# Mutating an antibody Fv against an AraC/XylS-type helix-turn-helix protein

A binder for this site must cover nonpolar side chains without stranding the polar and charged groups among them, on a surface that mixes helix and loop. The target is an HTH araC/xylS-type domain-containing protein from Chitinophagaceae. All structures and effects on binding here are a model's predictions, and none has been measured.

Target sequence: MTNHNHYTLYVLQAVELVKQQIETDPFKHRMCKELLELITPVNRKILEKAFKELYGYRIKAYQVKQRLAFSKNYLQEGMPVKRVAAKCYYRSQSAYCTAFKKEFGLTPTEWIRIIIQRTPPMLN

Starting Fv: VH: QVQLVESGGVVVQPGGSLRLSCAASGFTFSDDYSHWVRQAPGKGLEWVSLINPDGGSAHYSDSVKGRFTISRDNSKNSLYLQMNSLRTEDTALYYCAKDDYEKDKDTGMAAWGQGTLVTVSS VL: QSVLTQPPSASGTPGQRVTISCSGSSANGVIKIANWYQHLPGTAPKLLIYSNDKRLSGVPDRFSGSKSGTSASLAISGLQSEDEADYYCAALARNFTWVFGGGTKLTVL

Backbone model:
């Protein structure tokens, strides 16, 4: 059970701001460190602990999750999978496809095939 | 016991530069956020800048951004404000303040020095 | 940037309750963290209320703070002559910059 009474208003404002920035544009900052140093004076160790306790993710993991979710829009627009992988900061198409499958249960190509036929639930 | 002593305020010409210092004692300086706040003659308080405990992150009011730089030297228990491209509207009494940050507190600027006067005049 | 609006003056007689308001601009959203400072001429400002409604140790309990939406309020009950001072609200903006209100000169009649 998460206990929000342990966090100061500085910390709560910082985690909310970090979460909002990642959700608004998960590609704006390549490195998580760059994002955190730019937007808040709160110490990173404190920020990571609070973010994990309040939202259930490490900050980098949340950034990756949001990037993968947003990448679906590029796939629907017809962007080649290799280009989408680069846009998500993956070194290779294979690395992107592996991460996408881990997150959603199917590869980008399989997901595109489902969208073309119909939009079935993405449950696995 | 907690003491903050500002220094370096002098008369300086517009366009000039000046560095203010704040000597801290009676507390663990390296644990706290530090601030500069100023008050121009006949005016209210204006927040200028903050710096986090290790000096890795600093934030500024729009009125000074790009001209002023806050820094700290934790080995000397000292806070600094480098002021460049000074203007007549920068004339003010400059205070340093400590942010009494603890895990269960958000006091903001809890303890203040008595200030050092900067006058920007021809 | 955010602007915090306070009445320029307030007054009361000993024993009365006085309230000083602090209103933020709606353009930058809600005041999340508000502090109140007492400033006597010739001295450093003194923190009274932090985190909206928490009284700093040593501050008399006749000082209280509250926040609602874009507004914060300082209340002084049982007004005393030594309460005559300038009072400032300050708020932490979302970008971690602090903003002070213009200040309220409190006169005890």
């Amino acid at each position: 059970m998460t206990n929000h009474n342990h966090y100061t208003l500085y910390v709560l404002q910082a985690v909310e701001l970090v979460k909002q920035q990642i959700e608004t544009d998960p590609f704006k900052h390549r490195m998580c460190k760059e994002l955190l140093e730019l937007i808040t004076p709160v110490n990173r160790k404190i920020l990571e602990k609070a973010f994990k306790e309040l939202y259930g993710y490490r900050i980098k993991a949340y950034q990756v999750k949001q990037r993968l979710a947003f990448s679906k829009n590029y796939l629907q627009e017809g962007m080649p999978v290799k280009r989408v992988a680069a846009k998500c900061y993956y070194r290779s198409q294979s690395a992107y496809c592996t991460a996408f499958k881990k997150e959603f249960g199917l590869t980008p190509t399989e997901w595109i095939r489902i969208i073309i036929q119909r939009t079935p639930p993405m449950l696995n | 016991q907690v003491q903050l002593v500002e220094s370096g305020g002098v008369v300086v010409q517009p366009g000039g530069s000046l560095r203010l210092s704040c000597a801290a004692s009676g507390f663990t300086f390296s644990d706290d956020y530090s601030h500069w706040v100023r008050q121009a003659p006949g005016k209210g308080l204006e927040w200028v800048s903050l710096i986090n405990p290790d000096g890795g992150s600093a934030h500024y009011s729009d009125s000074v951004k790009g001209r002023f730089t806050i820094s700290r030297d934790n080995s000397k228990n000292s806070l600094y404000l480098q002021m460049n491209s000074l203007r007549t509207e920068d004339t003010a009494l400059y205070y340093c303040a400590k942010d009494d940050y603890e895990k269960d507190k958000d006091t903001g600027m809890a303890a203040w020095g008595q200030g050092t006067l900067v006058t920007v005049s021809s | 940037q955010s602007v915090l609006t306070q009445p320029p003056s307030a007054s009361g007689t000993p024993g009365q309750r006085v309230t000083i308001s602090c209103s933020g601009s709606s353009a930058n959203g809600v005041i999340k963290i508000a502090n109140w400072y007492q400033h006597l001429p010739g001295t450093a400002p003194k923190l009274l209320i932090y985190s909206n409604d928490k009284r700093l140790s040593g501050v008399p309990d006749r000082f209280s703070g509250s926040k609602s939406g874009t507004s914060a309020s300082l209340a002084i009950s049982g007004l005393q002559s030594e309460d005559e001072a300038d009072y400032y609200c300050a708020a932490l903006a979302r970008n971690f910059t602090w903003v002070f209100g213009g200040g309220t000169k409190l006169t005890v009649l």

Binder residues carry H: (heavy chain) or L: (light chain) and are numbered sequentially along each chain, not by an antibody scheme. Unprefixed residues belong to the target. Each mutant is built on and compared with the template, the best design so far.

## 1. H:D99->Y

H:D99 in CDR-H3 has no assignable contacts, because the starting design cannot be placed reliably on the target. With tyrosine here, predicted binding goes down. The mutant's placement is also uncertain, so contacts offer no explanation. The template stays.

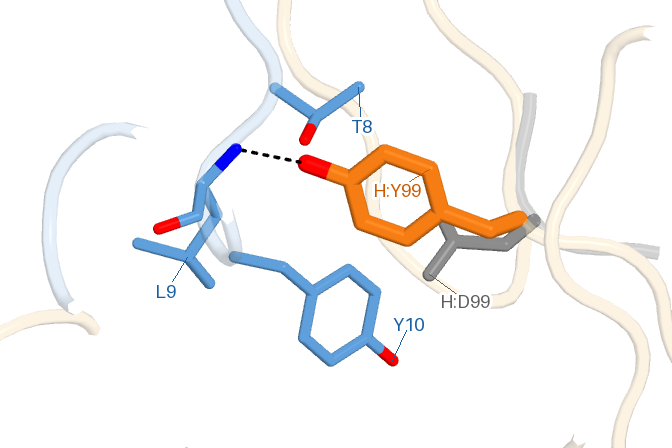
H:D99->Y near T8, L9 and Y10, with the old side chain gray, the new one orange and target residues blue. Throughout, dashed lines are the polar contacts of just the one model drawn; the discussion ignores those that don't recur across predictions.

## 2. H:S57->G

H:S57 in CDR-H2 likewise has no assignable partner. With glycine, predicted affinity rises, and the mutant becomes the template. A binding mode now emerges in which H:G57 grazes P41. Removing the side chain may let the loop settle against the target.

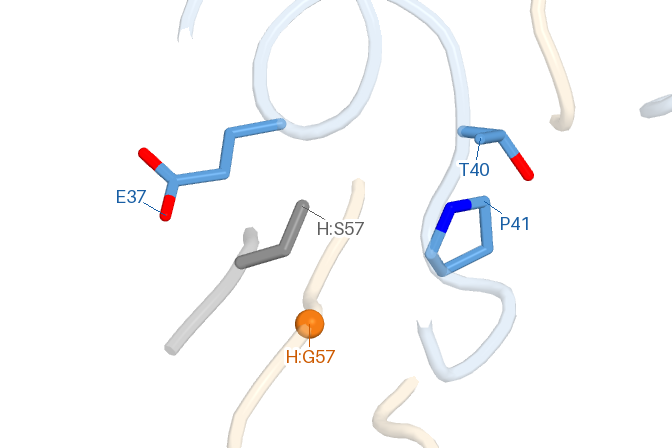
H:S57->G near E37, T40 and P41.

## 3. H:Y33->M

H:Y33 in CDR-H1 rests against Y10 and P41. The model says methionine weakens the interface, and the mutation is set aside. No dependable pose remains. In this template, the flat ring may help hold the two target rings in position.

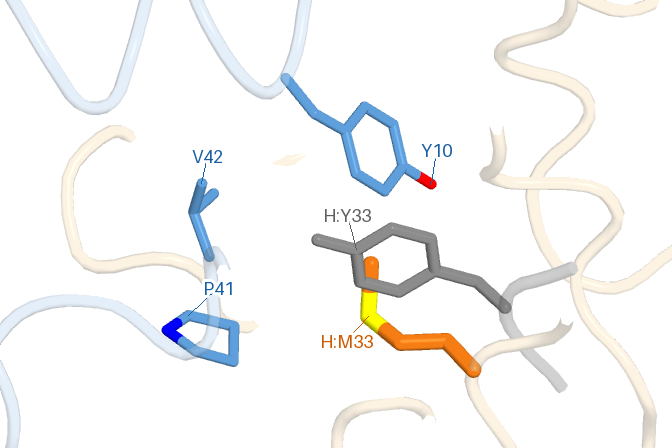
H:Y33->M near Y10, P41 and V42.

## 4. L:F96->Y

L:F96 in CDR-L3 lies against Y10, Q13, A14, L17, T40 and P41. When tyrosine takes its place, predicted affinity falls sharply, and the template is retained. The complex loses its defined arrangement. The added hydroxyl probably finds neither room nor a hydrogen-bond partner in this largely nonpolar pocket.

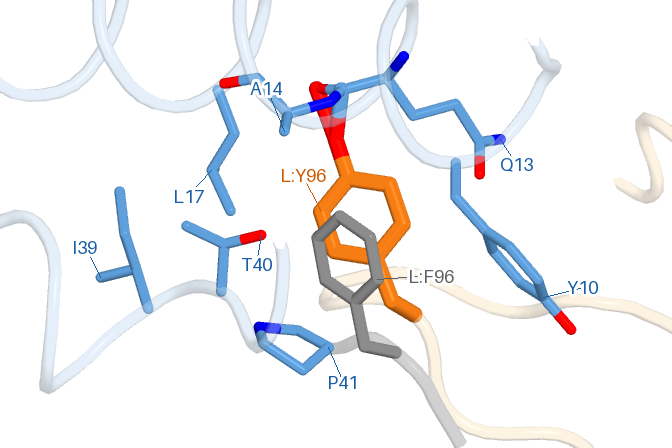
L:F96->Y among Y10, Q13, A14, L17, T40 and P41.

## 5. H:D54->A, H:D106->Y and L:L92->Y

H:D54 in CDR-H2 hydrogen-bonds to N43. H:D106 in CDR-H3 touches T8 and L9 and bonds to the L9 backbone, while L:L92 in CDR-L3 contacts L9, Y10 and Q13. Bearing these substitutions, the binder is predicted to bind much less strongly, and none is kept. Its placement becomes unreliable. Lost hydrogen bonds or crowding by the tyrosines could each be responsible.

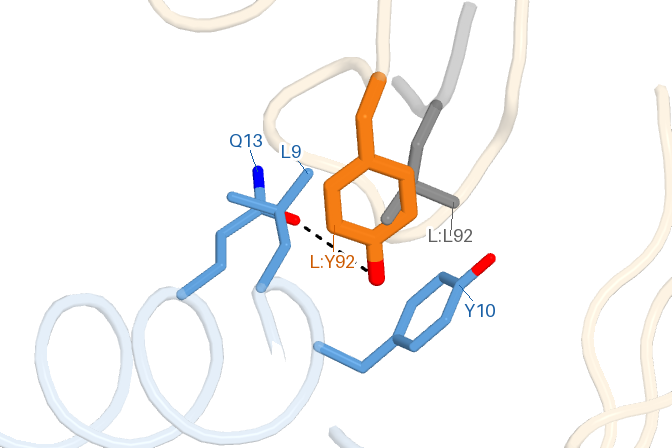
L:L92->Y near L9, Y10 and Q13.

## 6. L:I33->T

L:I33 in CDR-L1 leans on L9. When threonine is introduced, the modelled complex is tighter, and this mutant becomes the template. L:T33 still meets L9, so contacts do not explain the gain. A smaller, more polar branched residue may suit the edge of the interface.

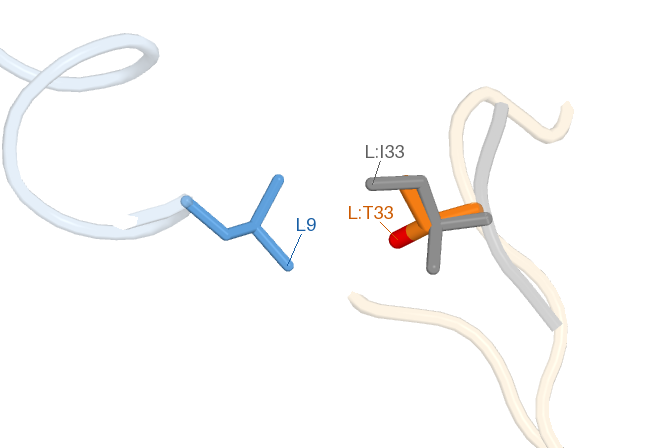
L:I33->T beside L9.

## 7. H:L50->G and L:L92->F

H:L50 in CDR-H2 touches P41, and L:L92 contacts L9, Y10 and Q13. For this pair, predicted binding goes down, and the template stays.

H:G50 has no stable partner, while L:F92 keeps the leucine's neighbors. The backbones of L:N95 and L:F96 gain hydrogen bonds to Q13, and L:W98 reaches L9. However, H:Y33 loses P41, H:D54 loses N43 and H:H59 loses T40. The binder may be tilting toward its light chain at the heavy chain's expense.

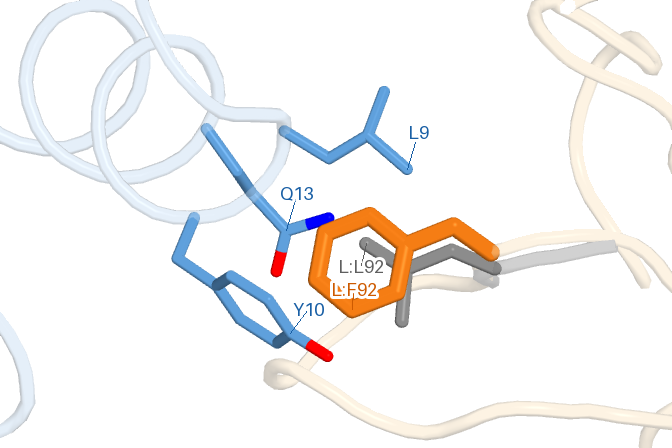
L:L92->F near L9, Y10 and Q13.

## 8. H:N52->D, H:K103->D and L:I31->L

H:N52 in CDR-H2 hydrogen-bonds to the P41 backbone, H:K103 in CDR-H3 brushes H6, and L:I31 in CDR-L1 has no lasting contact. With these mutations, computed affinity falls steeply, and all are discarded. No clear pose survives. Aspartate cannot donate a hydrogen bond to a backbone carbonyl as asparagine can, though the charge reversal at H:103 may matter as much.

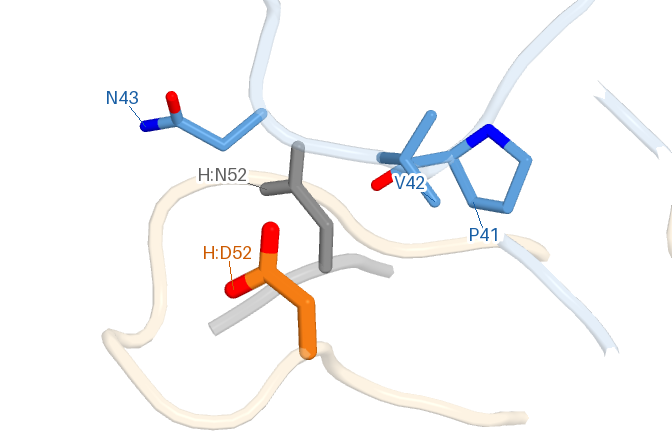
H:N52->D near P41, V42 and N43.

## 9. H:Y33->E and L:L92->Y

H:Y33 contacts Y10 and P41, and L:L92 contacts L9, Y10 and Q13. The model says this combination greatly weakens the interface, so the template stands. The binder again lacks a settled position. A carboxylate is probably a poor partner for two rings. Every mutant with an aromatic residue at L:92 has also fared worse, although always alongside other mutations.

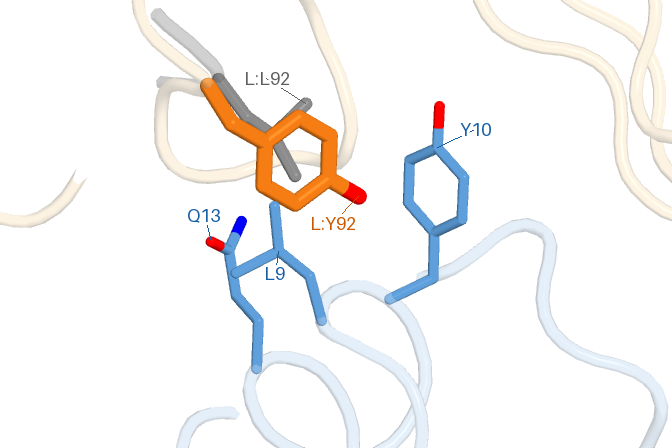
L:L92->Y near L9, Y10 and Q13.

## 10. H:G57->S and L:D53->N

H:G57 grazes P41, and L:D53 in CDR-L2 makes no persistent contact. When serine and asparagine are put in, predicted affinity falls, and neither is kept. H:S57 touches P41 and hydrogen-bonds to the T40 backbone, while L:N53 remains unengaged. The extra contacts thus do not account for the result, which agrees with the preference for glycine in mutant 2.

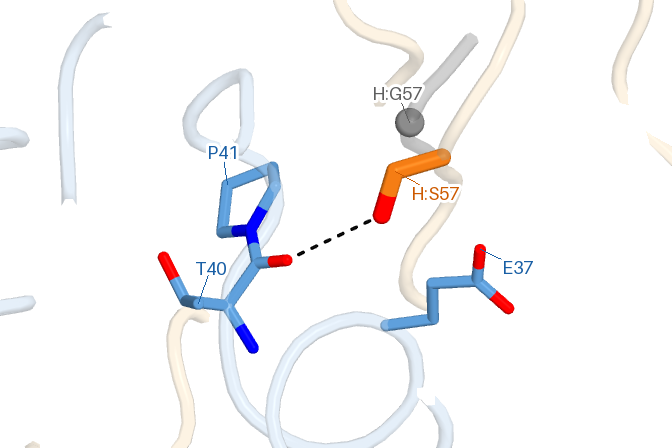
H:G57->S near E37, T40 and P41.

## 11. H:Y33->M, H:K103->R and H:D104->G

H:Y33 rests on Y10 and P41, H:K103 brushes H6, and its CDR-H3 neighbor H:D104 has no regular partner. Bearing all three substitutions, the binder is expected to bind more strongly, and it becomes the template.

H:M33 keeps both of the tyrosine's contacts. H:R103 lies along N5, H6 and Y7, hydrogen-bonds to Y7 and the N5 backbone, and forms a salt bridge with E53. H:G104 pairs backbone to backbone with H6. H:Y101 trades packing on T8 for a backbone hydrogen bond to it and reaches V42, while H:N52 now packs against P41.

Because methionine alone was unfavorable in mutant 3, the gain probably comes from the CDR-H3 pair. Arginine offers several hydrogen-bond donors, and glycine may let the main chains approach each other.

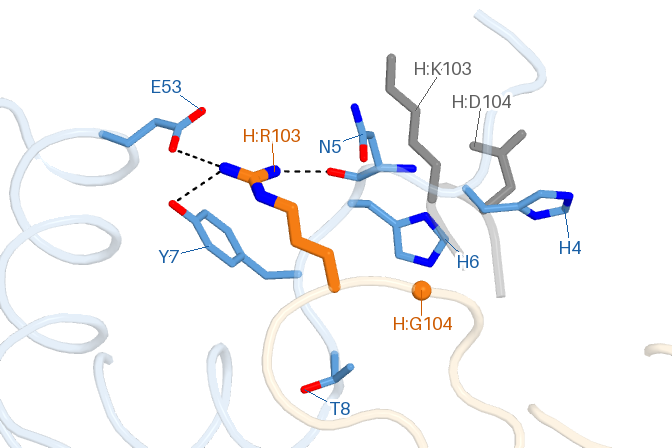
H:K103->R and H:D104->G near N5, H6, Y7, T8 and E53.

## 12. H:K105->P

H:K105 in CDR-H3 only skims T8. When proline is introduced, the modelled complex is about as tight as before, and the template is retained. H:P105 has no stable contact. H:T107 gains T8, but H:D106 loses its packing on L9 and H:R103 nears the like-charged K49. These shifts may roughly cancel.

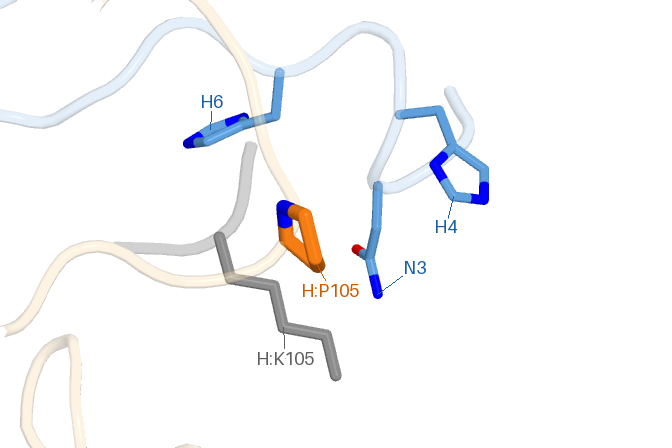
H:K105->P near N3, H4 and H6.

## 13. H:D106->P

H:D106 lies against L9 and hydrogen-bonds to its backbone. With proline here, predicted binding goes far down, and the mutation is dropped.

H:P106 does not engage the target. H:T107 gains Y10, but H:H35 loses its hydrogen bond to Y10, and H:E102 loses both its packing on Y7 and its backbone pairing with T8. Damage this widespread suggests that proline distorts the loop.

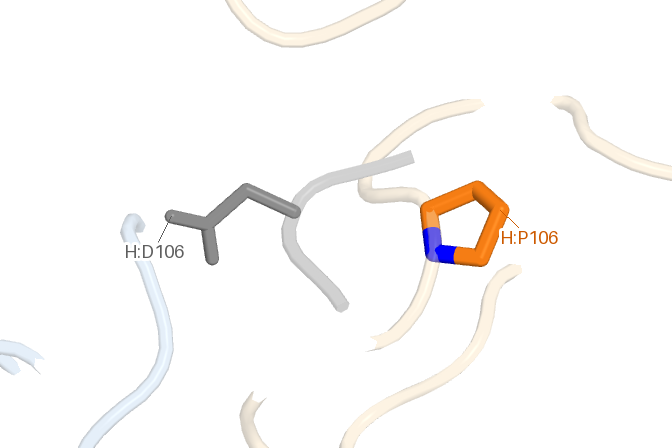
Close-up of H:D106->P, drawn without target residues.

## 14. H:L50->P and H:D106->E

H:L50 touches P41, and H:D106 holds L9 through packing and a hydrogen bond. With these two mutations, predicted affinity rises, and the mutant becomes the template.

Neither new residue has a lasting contact. H:T107 takes up T8 and L9, while packing is lost between H:N52 and P41, H:H59 and T40, and H:Y101 and V42. The contacts do not clearly explain the gain, and neither mutation is tested alone. The aspartate's hold on L9 appears dispensable, which supports loop shape as the problem in mutant 13.

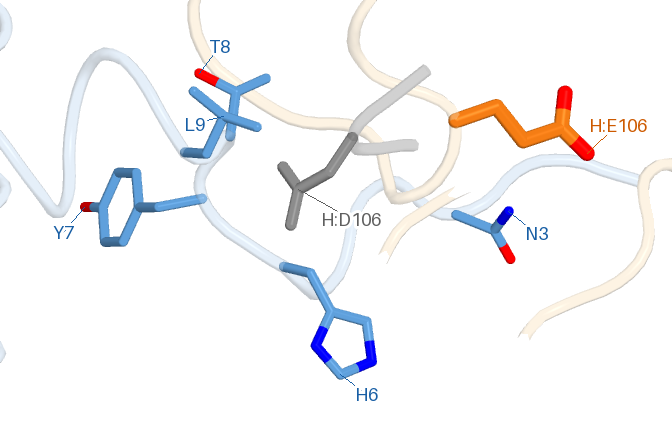
H:D106->E near H6, Y7, T8 and L9.

## 15. H:G57->E and L:Y50->W

H:G57 grazes P41, and the framework residue L:Y50 has no consistent target contact. The model says the pair weakens the interface substantially, so the template stays. H:E57 presses against P41, H:H59 loses that residue, and L:W50 stays unengaged. Glutamate may displace the histidine, in keeping with the earlier preference for glycine, but tryptophan could contribute indirectly.

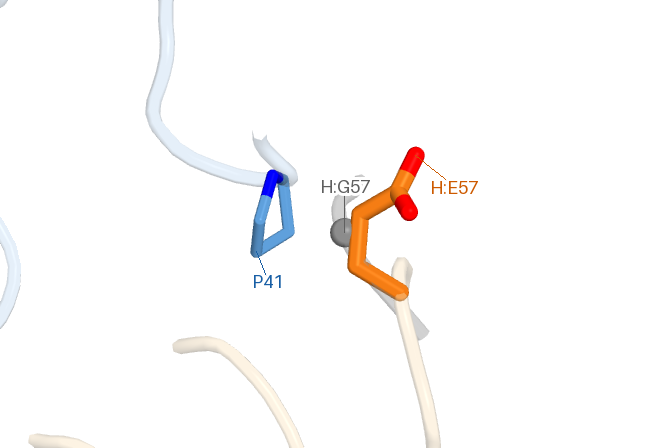
H:G57->E beside P41.

## 16. H:D99->L and H:Y101->V

In CDR-H3, H:D99 packs against Y10 and hydrogen-bonds to it. H:Y101 touches I46, bonds to the N43 backbone and uses its own backbone to bond to T8. When leucine and valine are put in, predicted affinity falls sharply, and the template is retained. No trustworthy pose is found. Neither new side chain can hydrogen-bond, which probably costs the links to Y10 and N43.

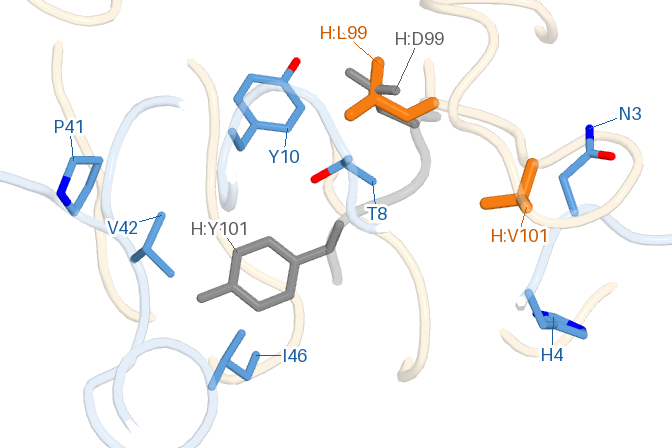
H:D99->L and H:Y101->V near T8, Y10, P41, V42 and I46.

## What the predictions favor

The best design is mutant 14, which carries H:Y33->M, H:L50->P, H:S57->G, H:K103->R, H:D104->G, H:D106->E and L:I33->T. Its predicted binding is far better than that of the start, although confidence in the modelled interface is only moderate.

Final Fv: VH: QVQLVESGGVVVQPGGSLRLSCAASGFTFSDDMSHWVRQAPGKGLEWVSPINPDGGGAHYSDSVKGRFTISRDNSKNSLYLQMNSLRTEDTALYYCAKDDYERGKETGMAAWGQGTLVTVSS VL: QSVLTQPPSASGTPGQRVTISCSGSSANGVIKTANWYQHLPGTAPKLLIYSNDKRLSGVPDRFSGSKSGTSASLAISGLQSEDEADYYCAALARNFTWVFGGGTKLTVL

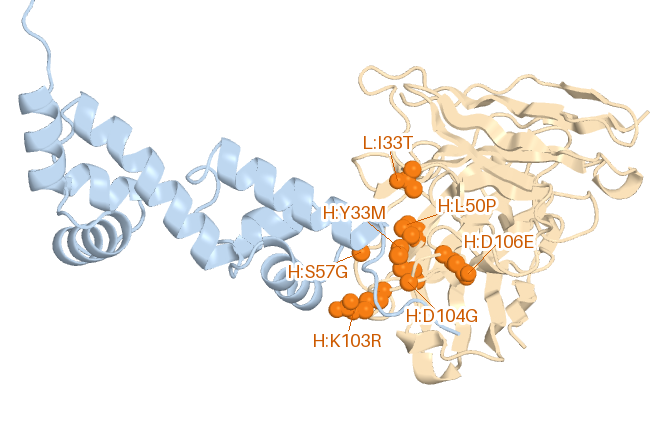
The final complex, with the target pale blue, the binder pale orange and side chains that differ from the start as orange spheres.

The predictions favor an interface centered on Y10, with hydrogen bonds from H:H35, H:D99 and L:W98 and nonpolar cover from H:M33, L:L92 and L:F96. Phenylalanine at L:96 spans the pocket between the helix and P41, while the backbones of L:A93 and L:R94 bond to Q13. Small threonines at L:33 and H:107 meet L9.

Along H6 to T8, the favored CDR-H3 pairs with the target backbone through H:Y101, H:E102 and H:G104. It also matches charges, with H:E102 facing K49 and H:R103 facing E53. The P41 to N43 loop takes hydrogen bonds from the polar side chains of H:N52, H:D54 and H:Y101, with glycine preferred nearby at H:57.

Single mutations argue against tyrosine at L:96 or H:99 and against proline at H:106. Combined mutations argue more tentatively against aromatic residues at L:92, acidic residues at H:33, H:52, H:57 or H:103, and aliphatic replacements at H:99 and H:101.